Substitutions in a minibinder against a Halorussus TumE family protein

The binder covered a surface where several strands lay beside a helix in the target, a toxin-antitoxin system TumE family protein from Halorussus. Both strands and helix presented a mixture of hydrophobic and acidic side chains. All structures and all gains or losses in binding were computed predictions, and none was checked by experiment.

Target sequence: MADEDTLVQYTDEHADGTIERVFIRHTDDEADYPSGWRYSLHYGTKEGETIVRYDNAHEATKGHERHAGEQVTTIDFPGMMELYDRFLTEIDRHRR

Starting binder sequence: QKKKKKKKKKKKEEEDEDELFIMYIMAFREVRQLKRNGKFTKEVYKKILENFKKRVKKLGSKEADKYLKKFIKFLEEQLNQ

Backbone model:
């Protein structure tokens, strides 16, 4: 369905052991991903607990989601670059 | 178009925008990595910014000014820590 067109994929470990994992690609699967993007912007513990994550894995049914602890909210998609900026800002504020 | 093949993108313009996007993310990642390793100095800042400006200017995208302003703000924040 979607073509493989990965733009960015990396995992970085921070000094305190937290993990930043970023995945962003284009997709032609307009039915499942109306935005034309497939992404996951994850920041969490090395034990696998999510501190904050933005993803659109279920965009067609649940939209663009922000996960913070146990909270899940739907956001308005501001654009891929703006969302990446927001994600980095949240990581910086969490780390102080 | 026939009918559309939405699968084929306008390669040139989209490749330029994709390149700008990749450059932006990789530059942020590089700076943050240098900070974590204690190697982000004022000299390094100047070299990184100069290189980013040259590459963004070559692409000529109307989004280029927006990305450059964001990157400069980020770099200055890293120097002030």
């Amino acid at each position: 369905m979607a073509d493989e067109d990965t733009l960015v994929q990396y995992t970085d470990e921070h000094a305190d052991g937290t993990i930043e994992r970023v995945f962003i690609r284009h997709t032609d699967d307009e039915a499942d991903y109306p935005s034309g993007w497939r992404y996951s912007l994850h920041y969490g513990t090395k034990e696998g607990e999510t501190i904050v994550r933005y993803d659109n894995a279920h965009e067609a049914t649940k939209g663009h989601e922000r996960h913070a602890g146990e909270q899940v909210t739907t956001i308005d998609f501001p654009g891929m670059m703006e969302l990446y900026d927001r994600f980095l800002t949240e990581i910086d504020r969490h780390r102080r | 178009q026939k009918k559309k093949k939405k699968k084929k993108k306008k390669k040139k313009e989209e490749e330029d925008e994709d390149e700008l996007f990749i450059m932006y993310i990789m530059a942020f990642r590089e700076v943050r990595q240098l900070k974590r390793n204690g190697k982000f100095t004022k000299e390094v800042y100047k070299k990184i910014l100069e290189n980013f400006k040259k590459r963004v200017k070559k692409l000529g995208s109307k989004e280029a000014d927006k990305y450059l302003k964001k990157f400069i703000k980020f770099l200055e924040e890293q120097l002030n820590q």

The binder had 81 residues. Its first helix laid F21, I22, Y24, I25 and F28 across a patch that included target L7, V8, M81, Y84 and L88, while binder R29 and R32 formed salt bridges with target D12 and E20. From the third helix, binder K66, Y67 and K70 met target E82, M81 and D85, respectively. Each design below was made from, and compared with, the best one so far, called the incumbent.

D18L with I22V gave a better predicted binder and became the incumbent. Binder D18 had hydrogen-bonded to target H26, whereas leucine lay against both H26 and W37, whose rings offered a plausible home for a nonpolar side chain. Binder V22 kept the contact with target L7, and binder F21 shifted from L7 to target W37. Neither substitution was tested separately.

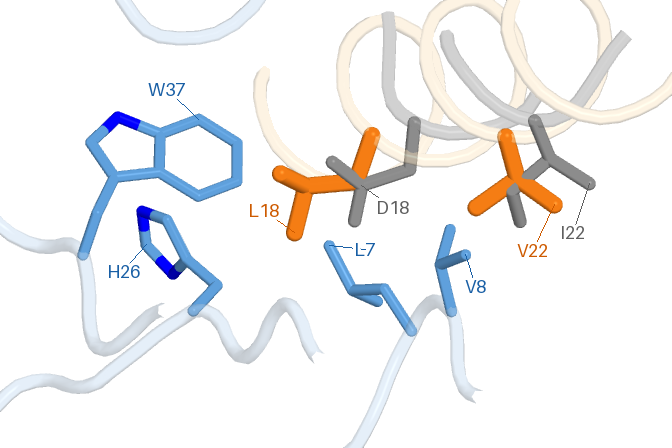
D18L and I22V beside target L7, V8, H26 and W37, with old side chains in gray, new ones in orange and target residues in blue. Throughout, dashed lines are the polar contacts of just the one model drawn; the text goes by what most predictions agree on, which may be fewer bonds.

The design carrying M26I and R29N was far inferior by the score. Binder M26 had only grazed target V8, and isoleucine made no lasting contact. The short, neutral asparagine lost the arginine's salt bridge to target D12 and most of its contact with target Y10, which seemed the likelier cost, though the two changes came together.

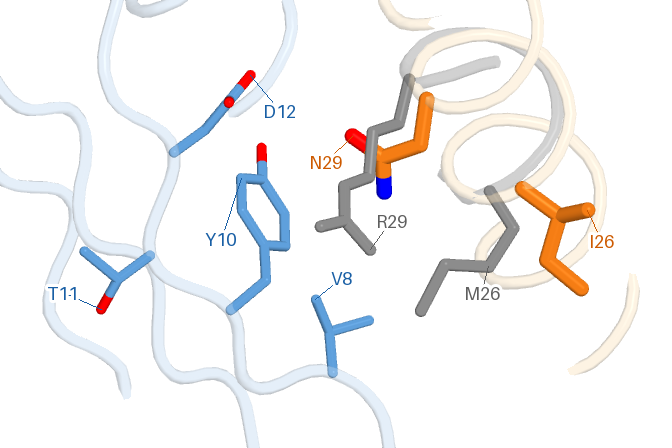
R29N and M26I with target V8, Y10, T11 and D12.

Together, E14D, I25M, R36L and K66E made a much poorer predicted binder. In the incumbent, binder E14 hydrogen-bonded to target H26, binder I25 rested on target V8 and Y84, and binder R36 and K66 paired with target D12 and E82. The new design could not be placed reliably on the target, so there were no new contacts to explain the loss.

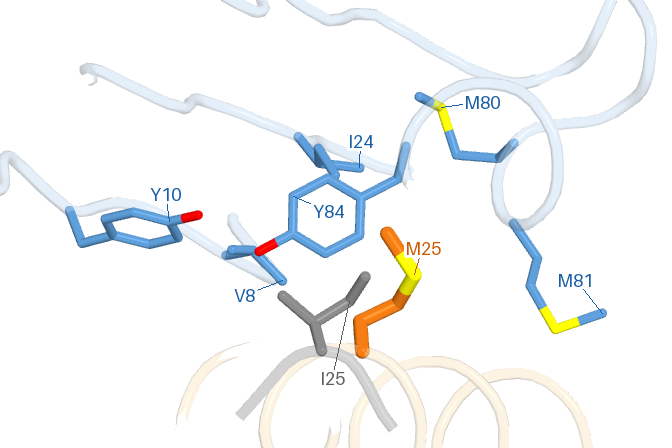
I25M among target V8, Y10, I24, M80, M81 and Y84.

R29Q alone was inferior by the score. Glutamine still lay against target Y10 and formed hydrogen bonds to both Y10 and D12, but it could not supply a salt bridge. Neutral hydrogen bonds apparently did not replace a positive charge at this acidic part of the strands.

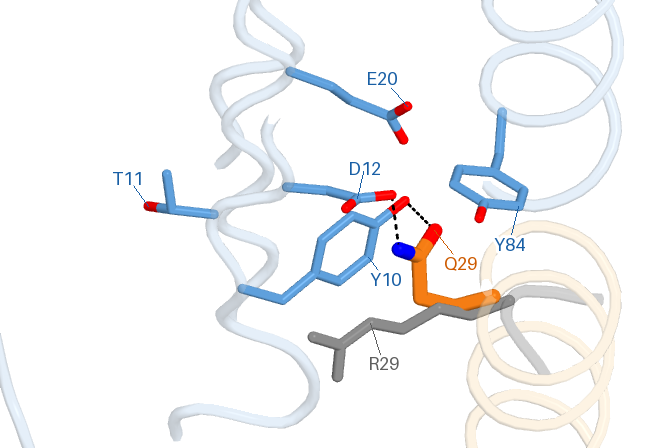
R29Q near target Y10, D12 and E20.

With I25V, the design was superior by the score, and valine was carried forward. It touched the same target residues as isoleucine, V8 and Y84, so the contacts did not explain the gain. Being one carbon smaller but still branched and nonpolar, it may have fitted more easily between strand and helix.

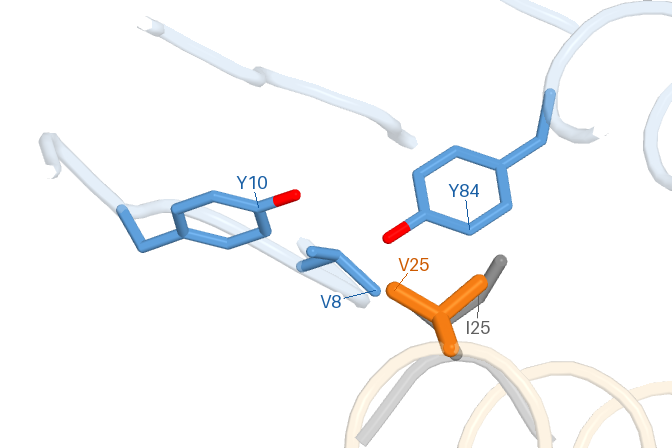
I25V with target V8, Y10 and Y84.

Pairing V25P with R32K produced a far poorer predicted binder. The binder adopted a different pose, in which proline only brushed target V8 and no longer met Y84. Lysine paired with target D85, where arginine had reached target E20 and L88. Proline lacks the backbone hydrogen that a helix uses for bonding and may have distorted the first helix, but its effect was not isolated.

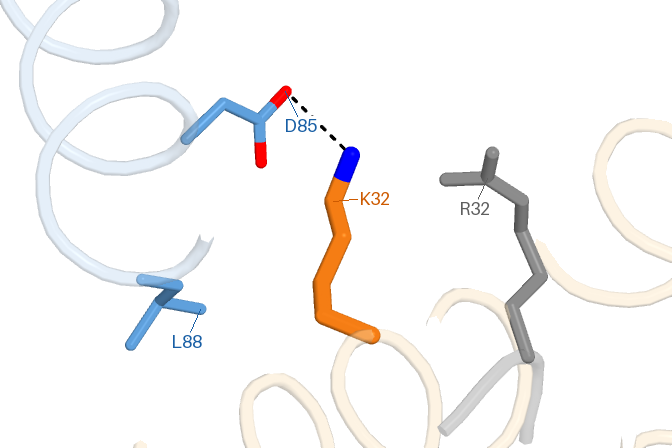
R32K near target D85 and L88, with the old binder laid onto the new pose.

L18Q, V22F, V25Y and R32Y in combination were far inferior by the score. No dependable binding arrangement emerged. The substitutions put a polar group where binder L18 had covered target L7, H26 and W37, swapped two small interface valines for rings, and removed the charge that had paired with target E20. Crowding or lost complementarity could each have contributed.

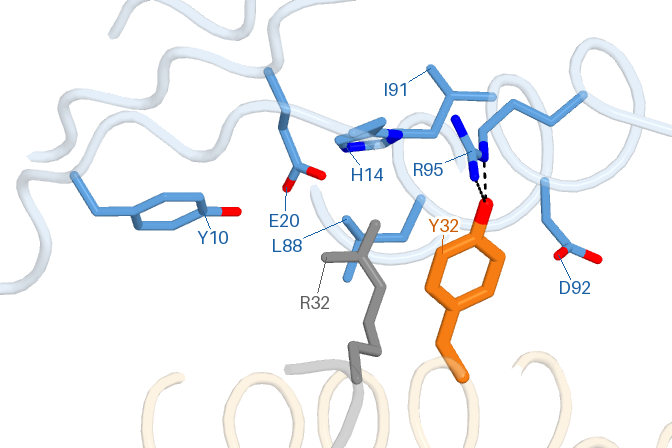
R32Y with target Y10, H14, E20, L88 and D92.

N51E left the score essentially unchanged and was not kept. The position lay on the binder's second helix, where neither asparagine nor glutamate made sustained contact with the target.

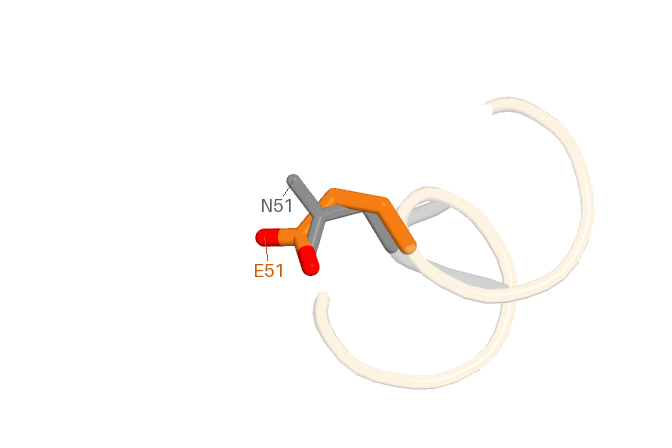
N51E, with no target residue near enough to be drawn.

A poorer predicted binder resulted from R32A. Arginine had both paired with target E20 and leaned on target L88, and alanine reached neither. Elsewhere, binder F28 gained contacts with the target helix, but binder R36 and K66 lost their salt bridges. Position 32 appeared to benefit from length as well as charge.

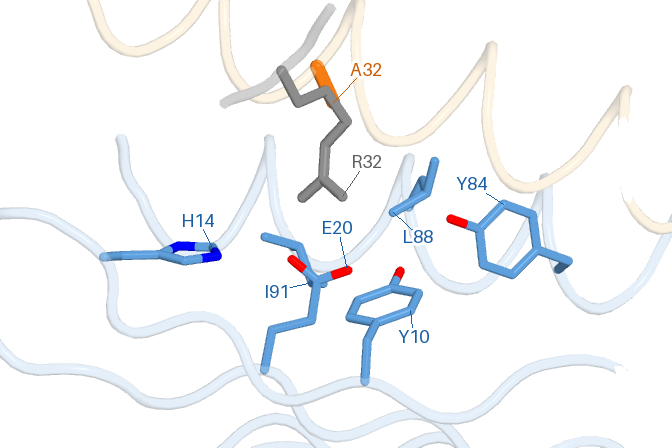
R32A with target Y10, H14, E20, Y84 and L88.

Y24T proved superior by the score and gave the next incumbent. Threonine kept the contact with target M81 but gave up the tyrosine's packing and hydrogen bond with target D85. Meanwhile binder V25 and F28 gained contact with M81, and F28 also with target Y84, although binder K66 moved off M81. Removing the large ring probably let its neighbors settle against the target helix, outweighing the lost bond.

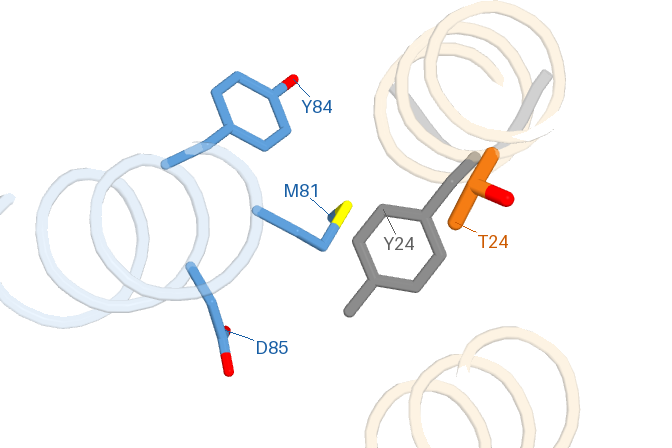
Y24T beside target M81, Y84 and D85.

The design with K11E and F28Y was about level with the incumbent, which stayed. Binder position 11 had no regular partner on the target with either charge. At binder position 28, tyrosine covered target M81, Y84 and L88 just as phenylalanine had, and its hydroxyl added no hydrogen bond to the target.

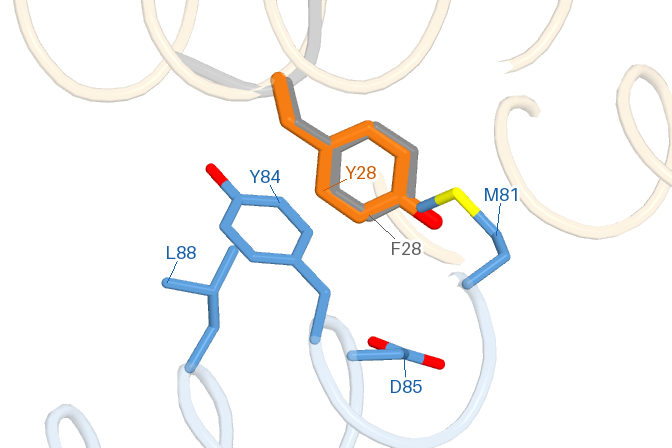
F28Y against target M81, Y84, D85 and L88.

E14L made neither a better nor a poorer predicted binder and was set aside. The glutamate had hydrogen-bonded to target H26 while sitting near the like charge of target D28. Leucine simply rested on H26, so the lost bond may have been balanced by new packing and less repulsion.

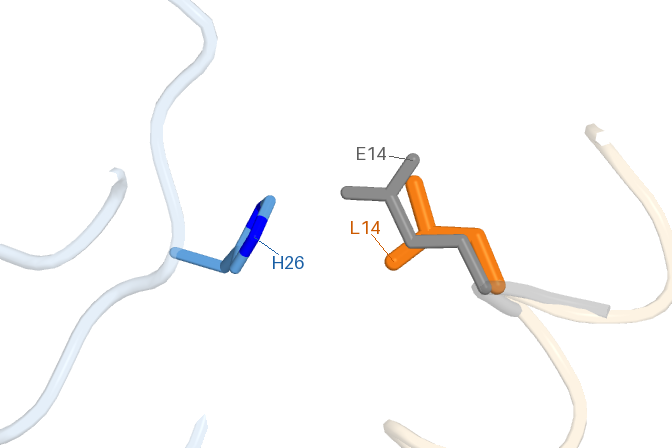
E14L next to target H26.

By the score, F21Y was far inferior. Binder F21 had occupied a hydrophobic site formed by target I24, W37, M80 and M81. With tyrosine the binder docked differently, and the ring lay on target M81, Y84 and D85, hydrogen-bonding to D85. The original site seemed unable to accept the added hydroxyl, a group that is costly to bury without a polar partner.

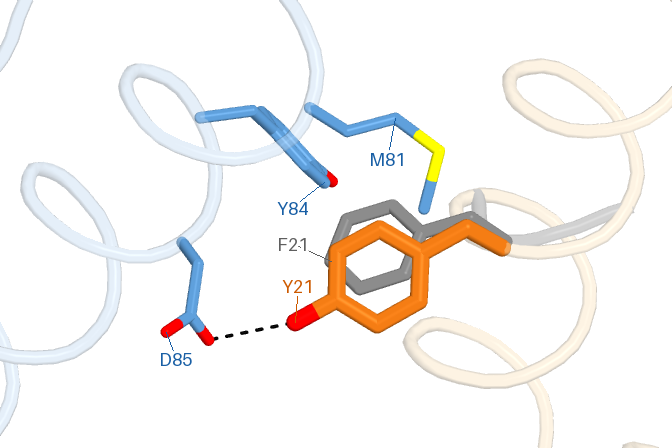
F21Y near target M81, Y84 and D85, with the old binder superimposed on the new pose.

Combining F21L, T24F, R29Y and Q33K gave a much poorer predicted binder. Binder L21 no longer reached target I24. Binder F24 met target M81 and Y84, while binder V25 and F28 lost M81, consistent with a ring at position 24 obstructing its neighbors. Binder Y29 touched target Y10 and D12 without a salt bridge, and binder K33 lost the glutamine's hydrogen bond to D12. The loss could not be assigned to any one substitution.

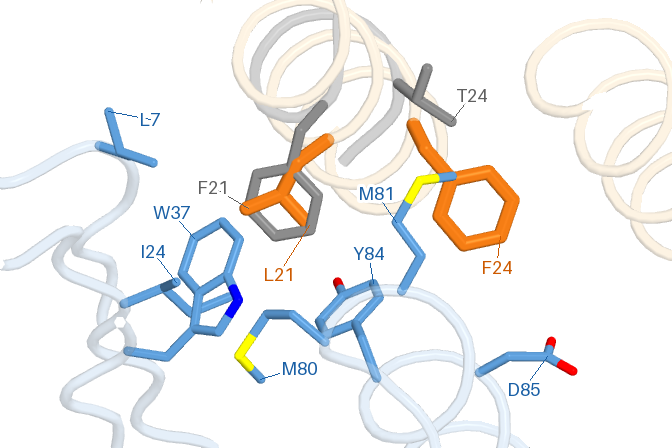
F21L and T24F among target I24, W37, M80, M81 and Y84.

Combining E14L, F28Y, K66E and K70L gave a design superior by the score, and all four were carried forward. Binder L14 rested on target H26. Binder L70 kept the lysine's packing against target M81 and E82 but lost its salt bridge to target D85, which now accepted a hydrogen bond from binder Y28. Binder E66 sat near the like charge of target E82.

Elsewhere, binder L18 and F21 gained target L7 and binder Q78 hydrogen-bonded to target D92, while some contacts disappeared, including a salt bridge from binder R32 to D92. Since E14L and F28Y had earlier brought no gain, the benefit may have come from the third-helix changes or from cooperation, such as K70L freeing D85 for the tyrosine.

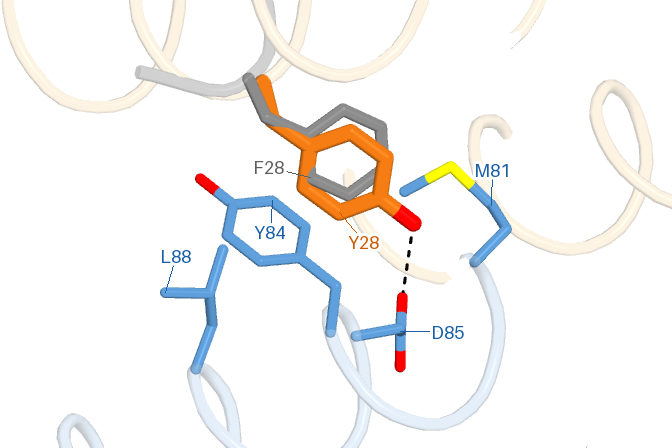
F28Y with target M81, Y84, D85 and L88.

After N80A, predicted binding was much the same, and the incumbent was retained. This position near the end of the binder's third helix did not engage the target with either side chain.

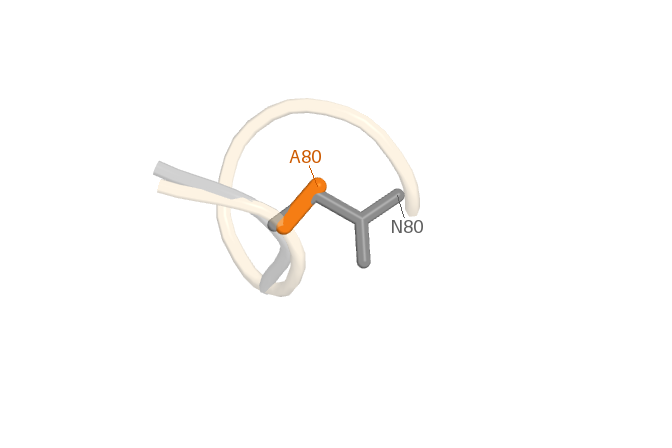
N80A, with no target residue within drawing range.

The set R29E, L70F, F74R and Q78E was inferior by the score. Binder F70 spread over target M81, Y84 and D85. Binder R74, replacing a ring that hardly reached the target, formed salt bridges with target D85 and D92 and a hydrogen bond to target T89. However, binder E78 lost the bond to D92, and binder E29 placed a negative charge near target D12 and E20. That charge reversal plausibly outweighed the added contacts, in line with the other replacements of R29.

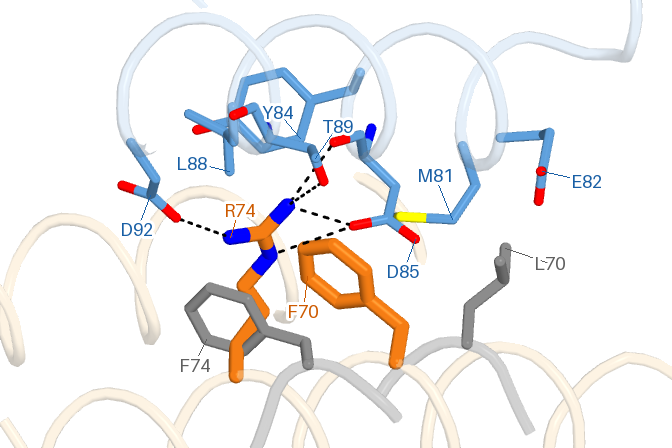
L70F and F74R along target M81, Y84, D85, L88, T89 and D92.

Y67F was about equal to the incumbent by the score and was not adopted. Either ring on the binder's third helix lay against target M81, suggesting that the hydroxyl contributed little.

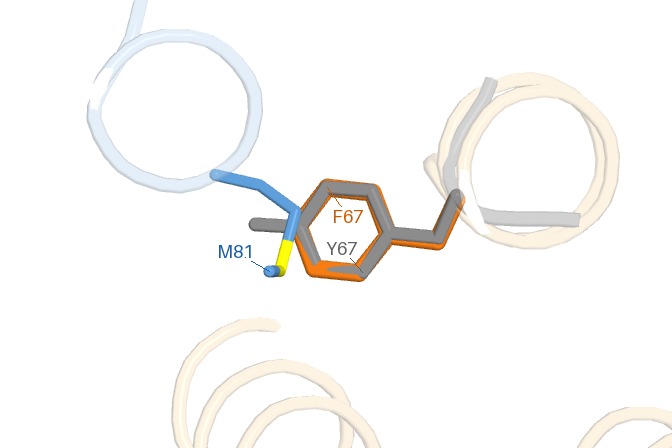
Y67F beside target M81.

The best design overall carried E14L, D18L, I22V, Y24T, I25V, F28Y, K66E and K70L. It was a far better predicted binder than the starting design, and its interface was modelled with confidence.

Final binder sequence: QKKKKKKKKKKKELEDELELFVMTVMAYREVRQLKRNGKFTKEVYKKILENFKKRVKKLGSKEADEYLKLFIKFLEEQLNQ

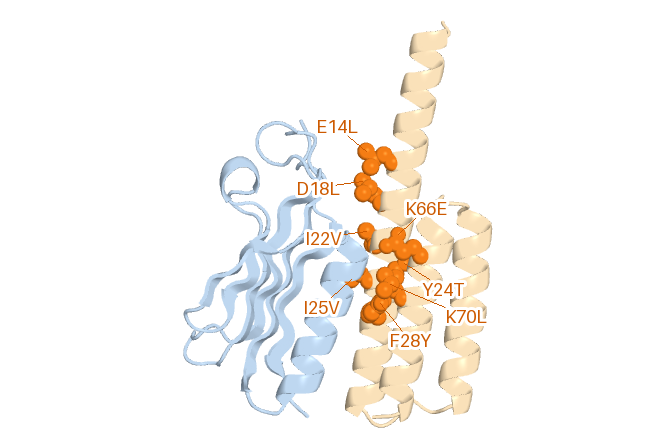
The whole final complex, with the target in pale blue, the binder in pale orange and side chains that differ from the start as orange spheres.

The predictions favored an interface carried by the binder's first helix, with a closely fitted hydrophobic center. Phenylalanine suited position 21, against target I24, W37, M80 and M81. Small side chains were preferred at positions 24 and 25, with threonine on target M81 and valine on target V8 and Y84, and either aromatic ring tried at position 28 covered the target helix. Arginine was favored at positions 29 and 32, where it combined packing on target Y10 and L88 with salt bridges to target D12 and E20. Binder L14, L18, V22 and L70 supplied nonpolar contacts around this center, though they improved predicted binding only as members of groups.

The clearest changes to avoid were a hydroxyl on the ring at binder position 21 and the loss of either arginine. A large ring at position 24 was also disfavored, while proline or bulkier residues at position 25 appeared only in much poorer designs that had other changes too. Additional hydrogen bonds and salt bridges did not in themselves make a better predicted binder, and the predictions favored keeping the hydrophobic fit and both arginines intact.